# Nanobody substitutions against a helix-turn-helix domain

Target, a helix-turn-helix domain from Eubacteriales: MPNLKLKAERELKAVNQSEVAKYLGISPNTYWSKENGKTEFTISEAKKLAEYFGVSVMELFFNNLDNNKLTM

Starting nanobody, numbered sequentially along the chain: DVQLVESGGGLVQPGGSLRLSCAASGFTSTIIDMGWFRQAPGKEREFIGSIGVGSGRTFYAVSEKGRFTISRDNSKNTLYLQMNSLRPEDTAVYYCAALADRGGLLAVYWGQGTLVTVSS

Co-folded model of the target and the binder:
Amino acid sequence: MPNLKLKAERELKAVNQSEVAKYLGISPNTYWSKENGKTEFTISEAKKLAEYFGVSVMELFFNNLDNNKLTM
Amino acid sequence: DVQLVESGGGLVQPGGSLRLSCAASGFTSTIIDMGWFRQAPGKEREFIGSIGVGSGRTFYAVSEKGRFTISRDNSKNTLYLQMNSLRPEDTAVYYCAALADRGGLLAVYWGQGTLVTVSS
Repeated sequence: MPNLKLKAERELKAVNQSEVAKYLGISPNTYWSKENGKTEFTISEAKKLAEYFGVSVMELFFNNLDNNKLTM
Repeated sequence: DVQLVESGGGLVQPGGSLRLSCAASGFTSTIIDMGWFRQAPGKEREFIGSIGVGSGRTFYAVSEKGRFTISRDNSKNTLYLQMNSLRPEDTAVYYCAALADRGGLLAVYWGQGTLVTVSS
């Protein structure tokens, strides 16, 4: 499932995926996969993104978490 | 495991105020963020705002500017939502949530919710 909040924040800041990938220290293709929900961001990556966009980790990622399976 | 118990919901007249509480207990994980969500009848769960546990920094959804205030009492591990100038559109089940670091992965914990009804 694509992370629509993350995409919206990136577009609001007028940066492309390659620029955000560089900030995280990953390849653009790896970033694309994570933004589109094919793979997961690490906690370190999630925290960096929250700081980069000036929003909370919770706001960026709540729609992409399976709360019942992840909380066990 | 983190347990989250919301309280403070109820019936309130338009223009009124309510203060919701969320008591957190049972820690086996480091809590990173706590926040409030709501779900109105027939709608998806909506983010209201959050607070960083270590930083104390608050964030609010754009749609809820100015009427709601989030705070946290570190000594009691209790999250609060102060709601002012309530409107019928604020009628919803309000949920407390916590994000925790569980083995390097994000884990979300949800409370059972507390009902807020804004009506004459």

All structures and outcomes described here are computed predictions that have not been verified by measurement.

## 1. Candidate V108S

V108S is predicted to be inconsequential, so the starting design remains the running best. In CDR3, valine rests against target L65, while serine meets both F62 and L65 in a shifted pose. Contacts gained and lost elsewhere may offset each other.

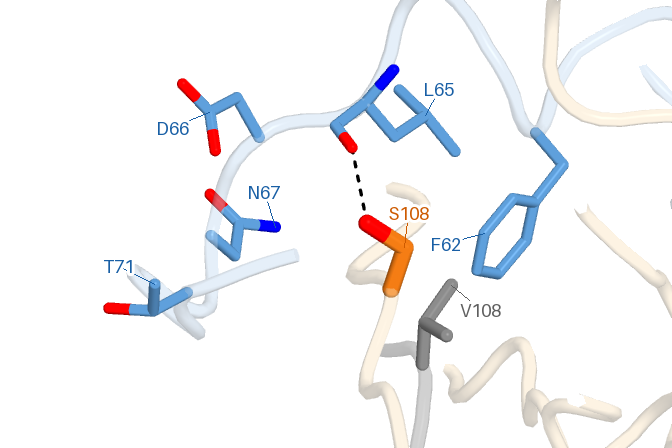
V108S near target F62, L65 and N67, with the old side chain gray, the new one orange and target residues blue. Throughout, dashed lines are the polar contacts of just the one model drawn; the discussion ignores those that don't recur across predictions.

## 2. Candidate A107V

With A107V, predicted affinity improves over the running best, and the substitution is carried forward. The CDR3 alanine only grazes target L70, whereas valine lies against N67. The extra bulk probably fits this loop more closely, although binder I32 loses contact with target K47.

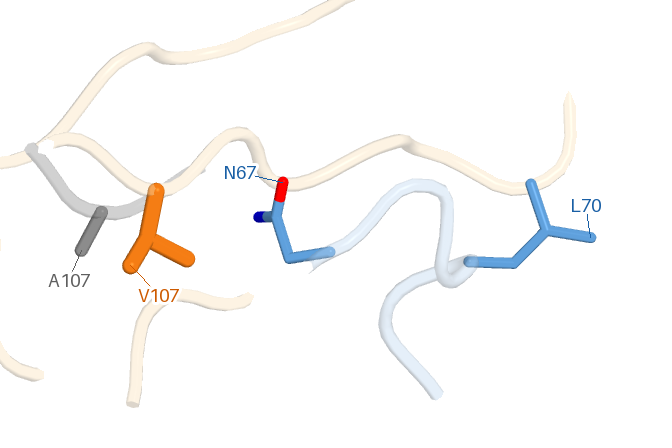
A107V beside target N67 and L70.

## 3. Candidate D33F with V108G

Together, D33F and V108G greatly boost predicted affinity, and both are kept. In CDR1, aspartate contacts target M58 and hydrogen-bonds to its backbone; phenylalanine instead meets K47 and V57, whose aliphatic portions suit a nonpolar ring. Glycine gives up valine's contact with target L65, but its backbone hydrogen-bonds to N68 and the K69 main chain. Binder D1 also gains a salt bridge to target K69, and binder R45 a hydrogen bond to target N63. This candidate cannot apportion credit between the substitutions.

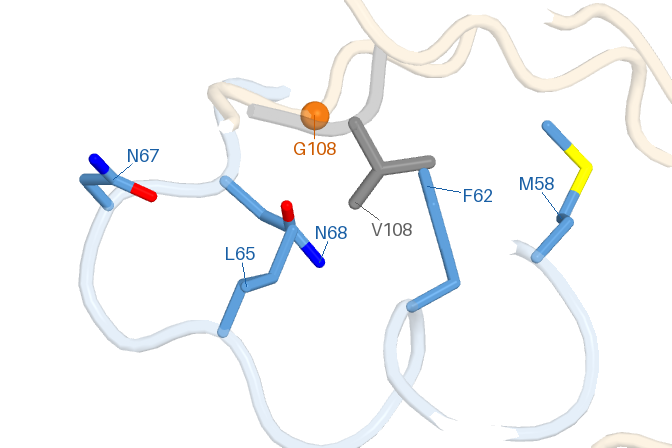
V108G among target F62, L65, N67 and N68.

## 4. Candidate M34S with G104I

With M34S and G104I, the nanobody is expected to bind far worse, and neither is kept. Methionine and serine alike scarcely reach target M58. Glycine lies at the edge of target T42 and I43, whereas isoleucine finds no stable partner, and the salt bridge from binder D1 disappears. Either substitution might disturb the shape of its loop.

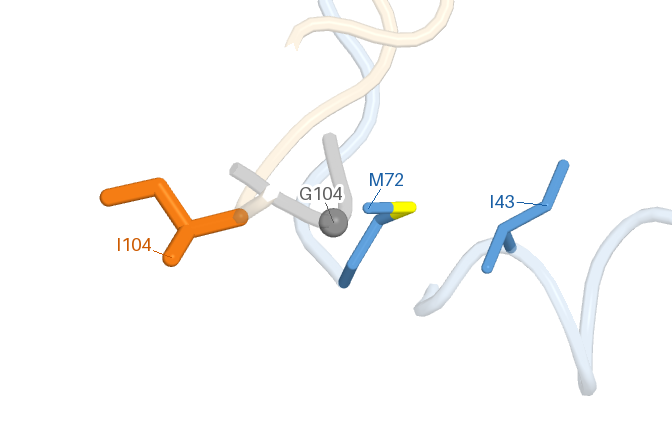
G104I with target I43 and M72.

## 5. Candidate R102F

The model suggests that R102F severely hinders recognition, so arginine stays. Neither residue holds a persistent target contact, and direct interactions do not explain the result. The effect may pass through CDR3, where binder A97, L99 and L106 lose interactions with target M58, V57 and N67, respectively.

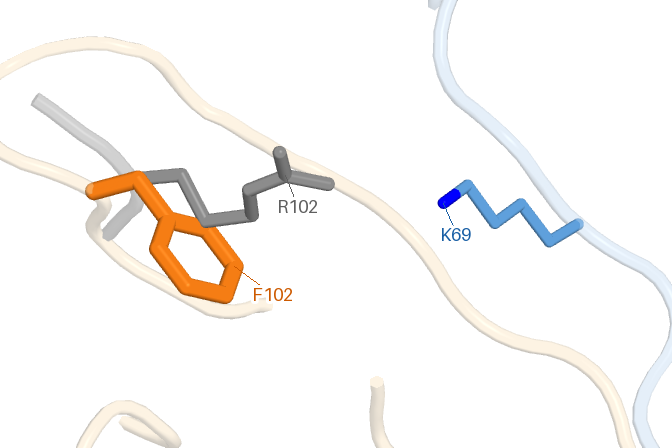
R102F near target K69.

## 6. Candidate M34L

The computed verdict on M34L is detrimental, and the running best stands. Leucine, like methionine, only brushes target M58. Binder W110 loses contact with target L70, but the local contacts offer no clear cause.

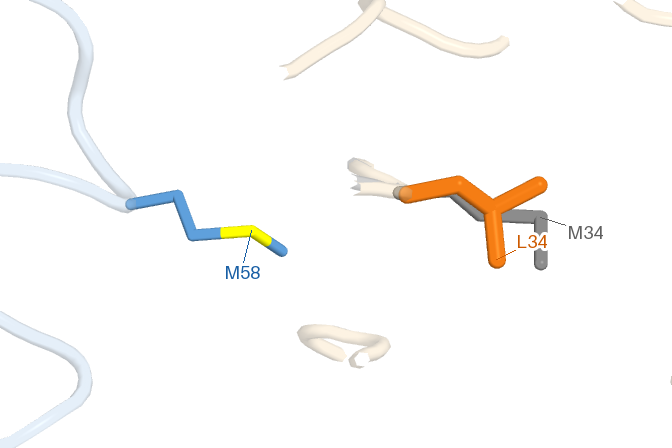
M34L beside target M58.

## 7. Candidate L105Y

L105Y raises modelled affinity above the running best and is carried forward. Leucine makes only glancing contact with target E40 and I43, while tyrosine lies along E40, F41 and T42. Its broad ring and polar tip plausibly suit this partly polar loop.

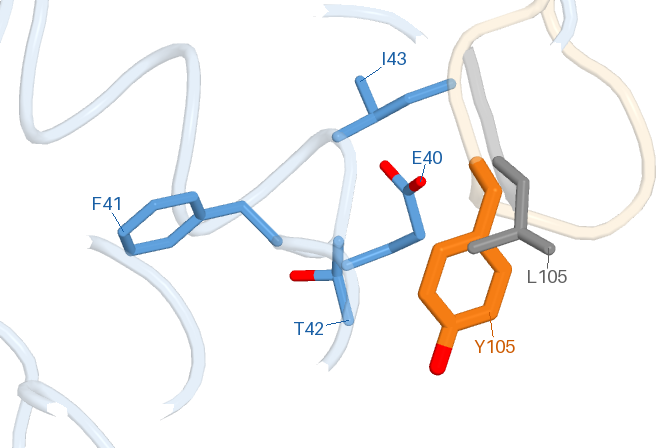
L105Y with target E40, F41, T42 and I43.

## 8. Candidate G108Q

G108Q severely compromises predicted affinity and is set aside. Glycine's backbone hydrogen bonds to target N68 and K69 give way to marginal contacts around F61, F62 and their neighbors. Binder L4 also loses its hydrogen bond to target T71. A side chain here may keep the backbones from pairing.

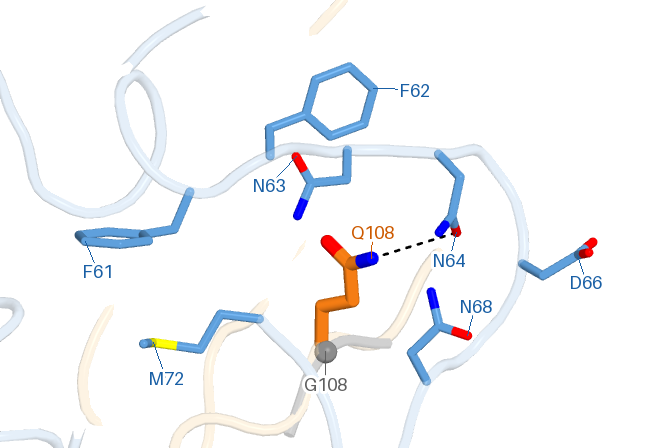
G108Q among target F61, F62, N63 and N68.

## 9. Candidate M34W with A98Y

As for M34W with A98Y, the nanobody is predicted to bind worse, and both are dropped. Despite their size, the new rings remain peripheral: tryptophan skims target M58 as methionine does, and tyrosine adds only a faint touch of T71 to alanine's light contact with M58 and F62. Binder Q3 engages target M72, but binder L106 loses its hydrogen bond to target N67. The separate effects are unresolved.

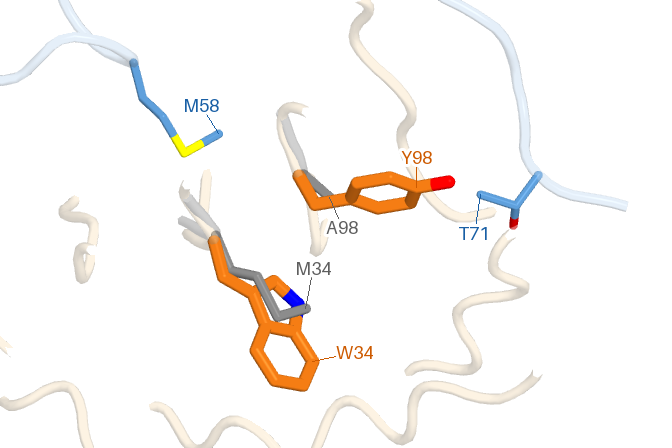
M34W and A98Y with target M58 and T71.

## 10. Candidate G35R

Modelling indicates that G35R strongly hinders recognition, so glycine is retained. This CDR1 glycine hardly reaches target M58. Arginine meets target F62, but the pose shifts and binder I32 and F33 part from target I43 and K47, respectively. A long, charged side chain probably fits poorly against this hydrophobic patch.

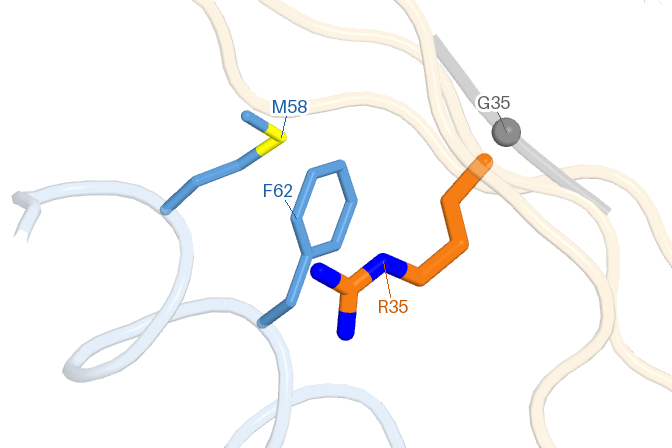
G35R near target M58 and F62, with the old binder overlaid on the new pose.

## 11. Candidate L99V with G108Y

The pairing of L99V and G108Y is computed to be highly detrimental and is not kept. Leucine spans target V57, M58 and F62, whereas the shorter valine reaches only F62. Tyrosine contacts target F61 and L65 and hydrogen-bonds to the F61 backbone, but glycine's bonds to N68 and K69 vanish and the pose moves. Either loss could contribute.

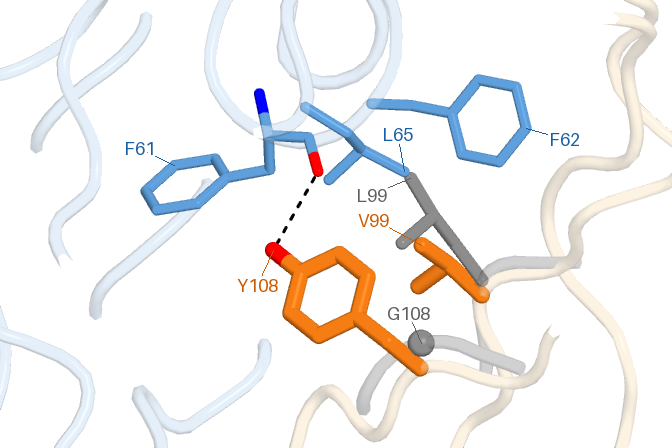
L99V and G108Y near target F61, F62 and L65, with the old binder overlaid on the new pose.

## 12. Candidate G108A

With G108A, predicted affinity falls below the running best, and glycine stays. Alanine gains contact with target F62 but forfeits the backbone hydrogen bonds to N68 and K69. Together with the glutamine result, this suggests that even a methyl group interferes with backbone pairing.

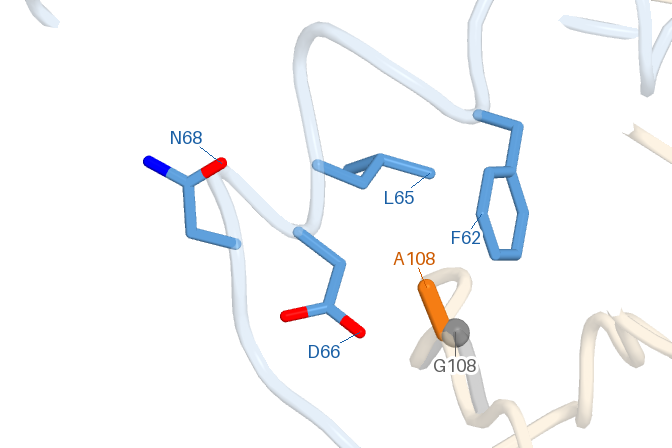
G108A with target F62, L65, D66 and N68.

## 13. Candidate A97W

A97W sharply reduces modelled affinity and is discarded. Tryptophan keeps alanine's contacts with target M58 and F62 and adds L65. However, binder F37 separates from target M58, and binder L99 from target V57 and F62, suggesting that the large ring crowds out its neighbors.

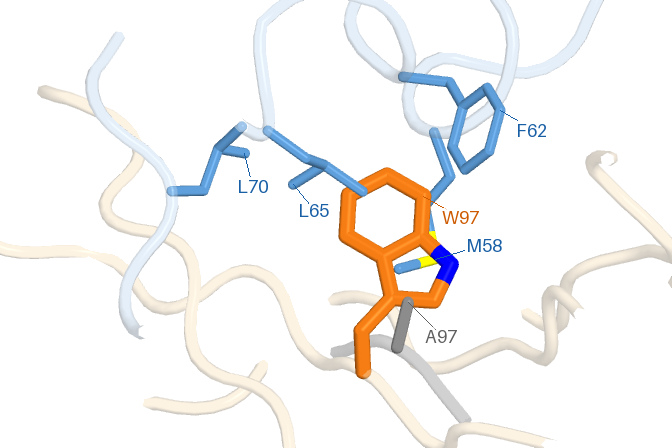
A97W among target M58, F62, L65 and L70.

## 14. Candidate L99W

With L99W, the nanobody is expected to bind much worse, so leucine remains. Tryptophan retains target M58 but exchanges V57 and F62 for F61, N64 and L65 as the pose changes. The site seems better matched to leucine's size and shape.

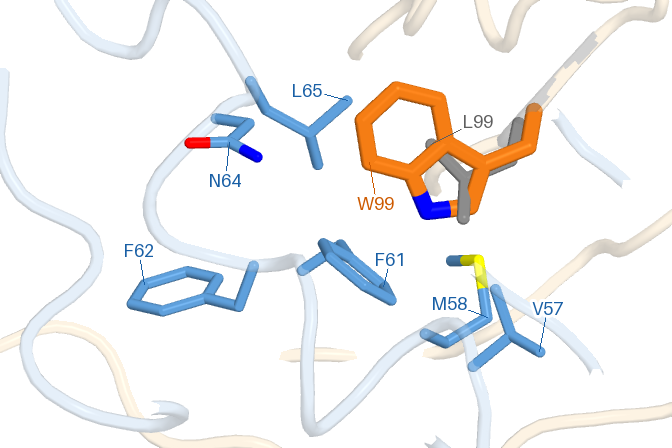
L99W with target V57, M58, F61, F62, N64 and L65.

## 15. Candidate L106W

The model suggests that L106W greatly impairs recognition, and it is not adopted. Leucine nestles against target I43, F61 and L65, with a backbone hydrogen bond to N67. Tryptophan keeps I43 but otherwise turns to target A46, K47, V57 and M72, pairing its backbone with L70. These new contacts apparently fail to compensate for the lost arrangement.

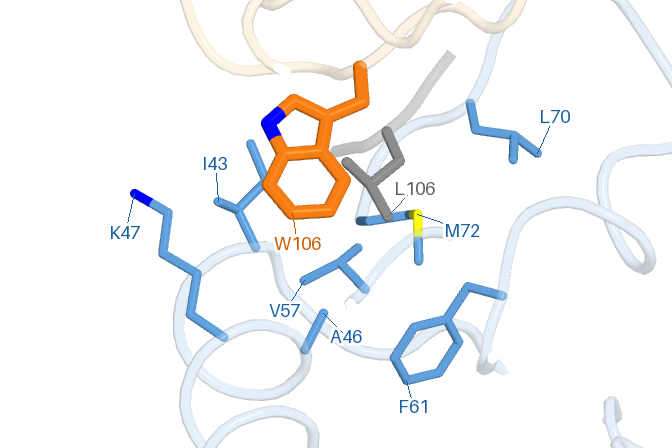
L106W among target I43, A46, K47, V57, L70 and M72.

## 16. Candidate S50M

The predicted verdict on S50M is strongly detrimental, so serine is kept. Both CDR2 residues contact target M58, but methionine replaces the hydrogen bond to target S56 with simple packing. Losing that bond, adding bulk, or both may account for the decline.

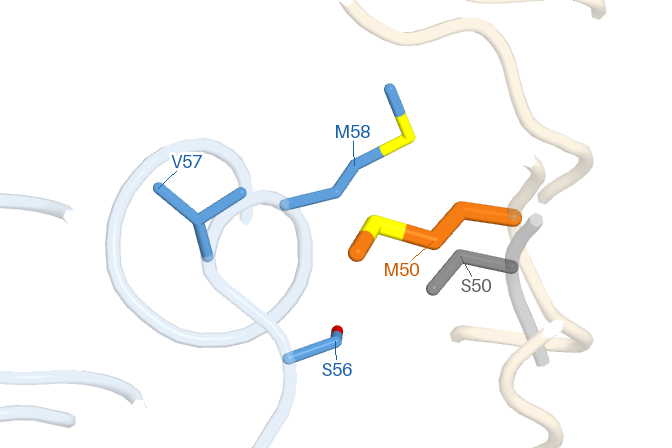
S50M beside target S56, V57 and M58.

## 17. Candidate M34V

M34V retains roughly the predicted affinity of the running best and is not carried forward. Valine, like methionine, has little contact with target M58. The contacts do not explain why valine is tolerated when leucine is not.

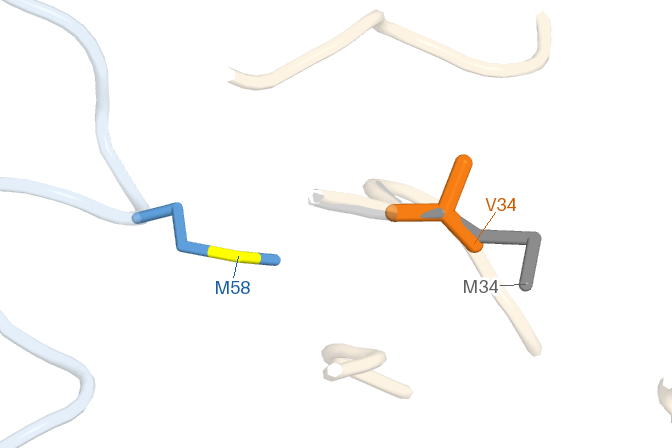
M34V beside target M58.

## 18. Candidate T28I

T28I leaves computed affinity about the same, and the running best is unchanged. Neither side chain engages the target steadily, consistent with a CDR1 position outside the interface.

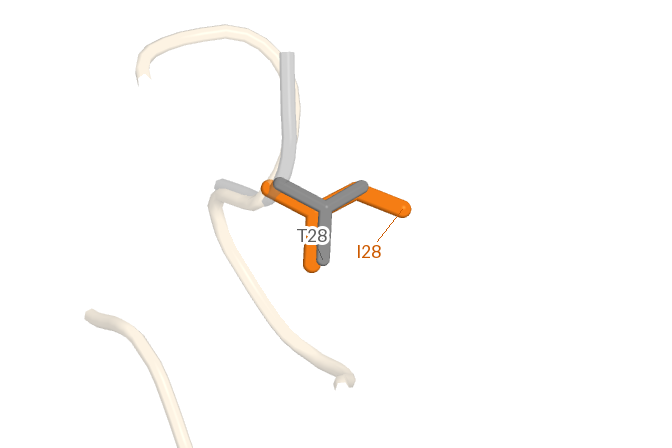
T28I, with no target residue near enough to be drawn.

## Overall best design

The best design carries D33F, L105Y, A107V and V108G. It is predicted to bind far better than the starting nanobody, and its interface is modelled with confidence.

Final sequence: DVQLVESGGGLVQPGGSLRLSCAASGFTSTIIFMGWFRQAPGKEREFIGSIGVGSGRTFYAVSEKGRFTISRDNSKNTLYLQMNSLRPEDTAVYYCAALADRGGYLVGYWGQGTLVTVSS

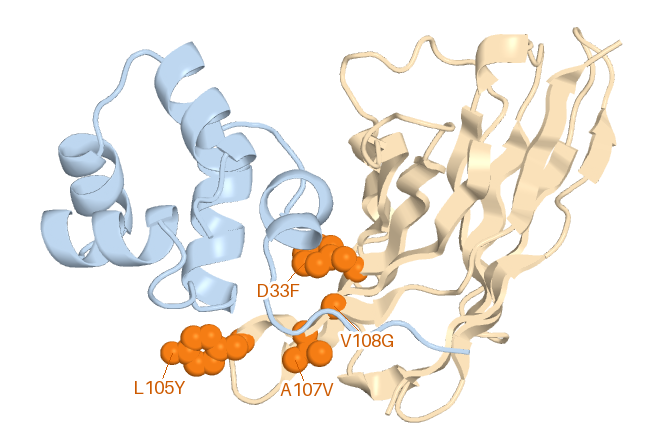
The final complex, with the target pale blue, the binder pale orange and side chains that differ from the start as orange spheres.

## What the predictions favor

The predictions favor a closely fitted hydrophobic surface over the target helix bearing V57, M58, F61 and F62. Binder F33, F37, F47, A97, L99 and L106 supply it, with a small side chain preferred at 97 and leucine at 99 and 106. At the margins, the favored binder residues are a small hydrogen-bonding serine at 50 facing target S56, tyrosine at 105 along target E40 to T42, and valine at 107 against target N67.

The target loop from N67 to T71 is held largely through backbone hydrogen bonds from binder L4, L106, G108 and W110, an arrangement that appears to need glycine at 108. The models also favor retaining binder G35 and R102, and methionine or valine at 34, despite their scant direct contact. They disfavor arginine at binder position 35, methionine at 50, a side chain at 108, and tryptophan at 97, 99 or 106, even where the larger residue reaches more of the target.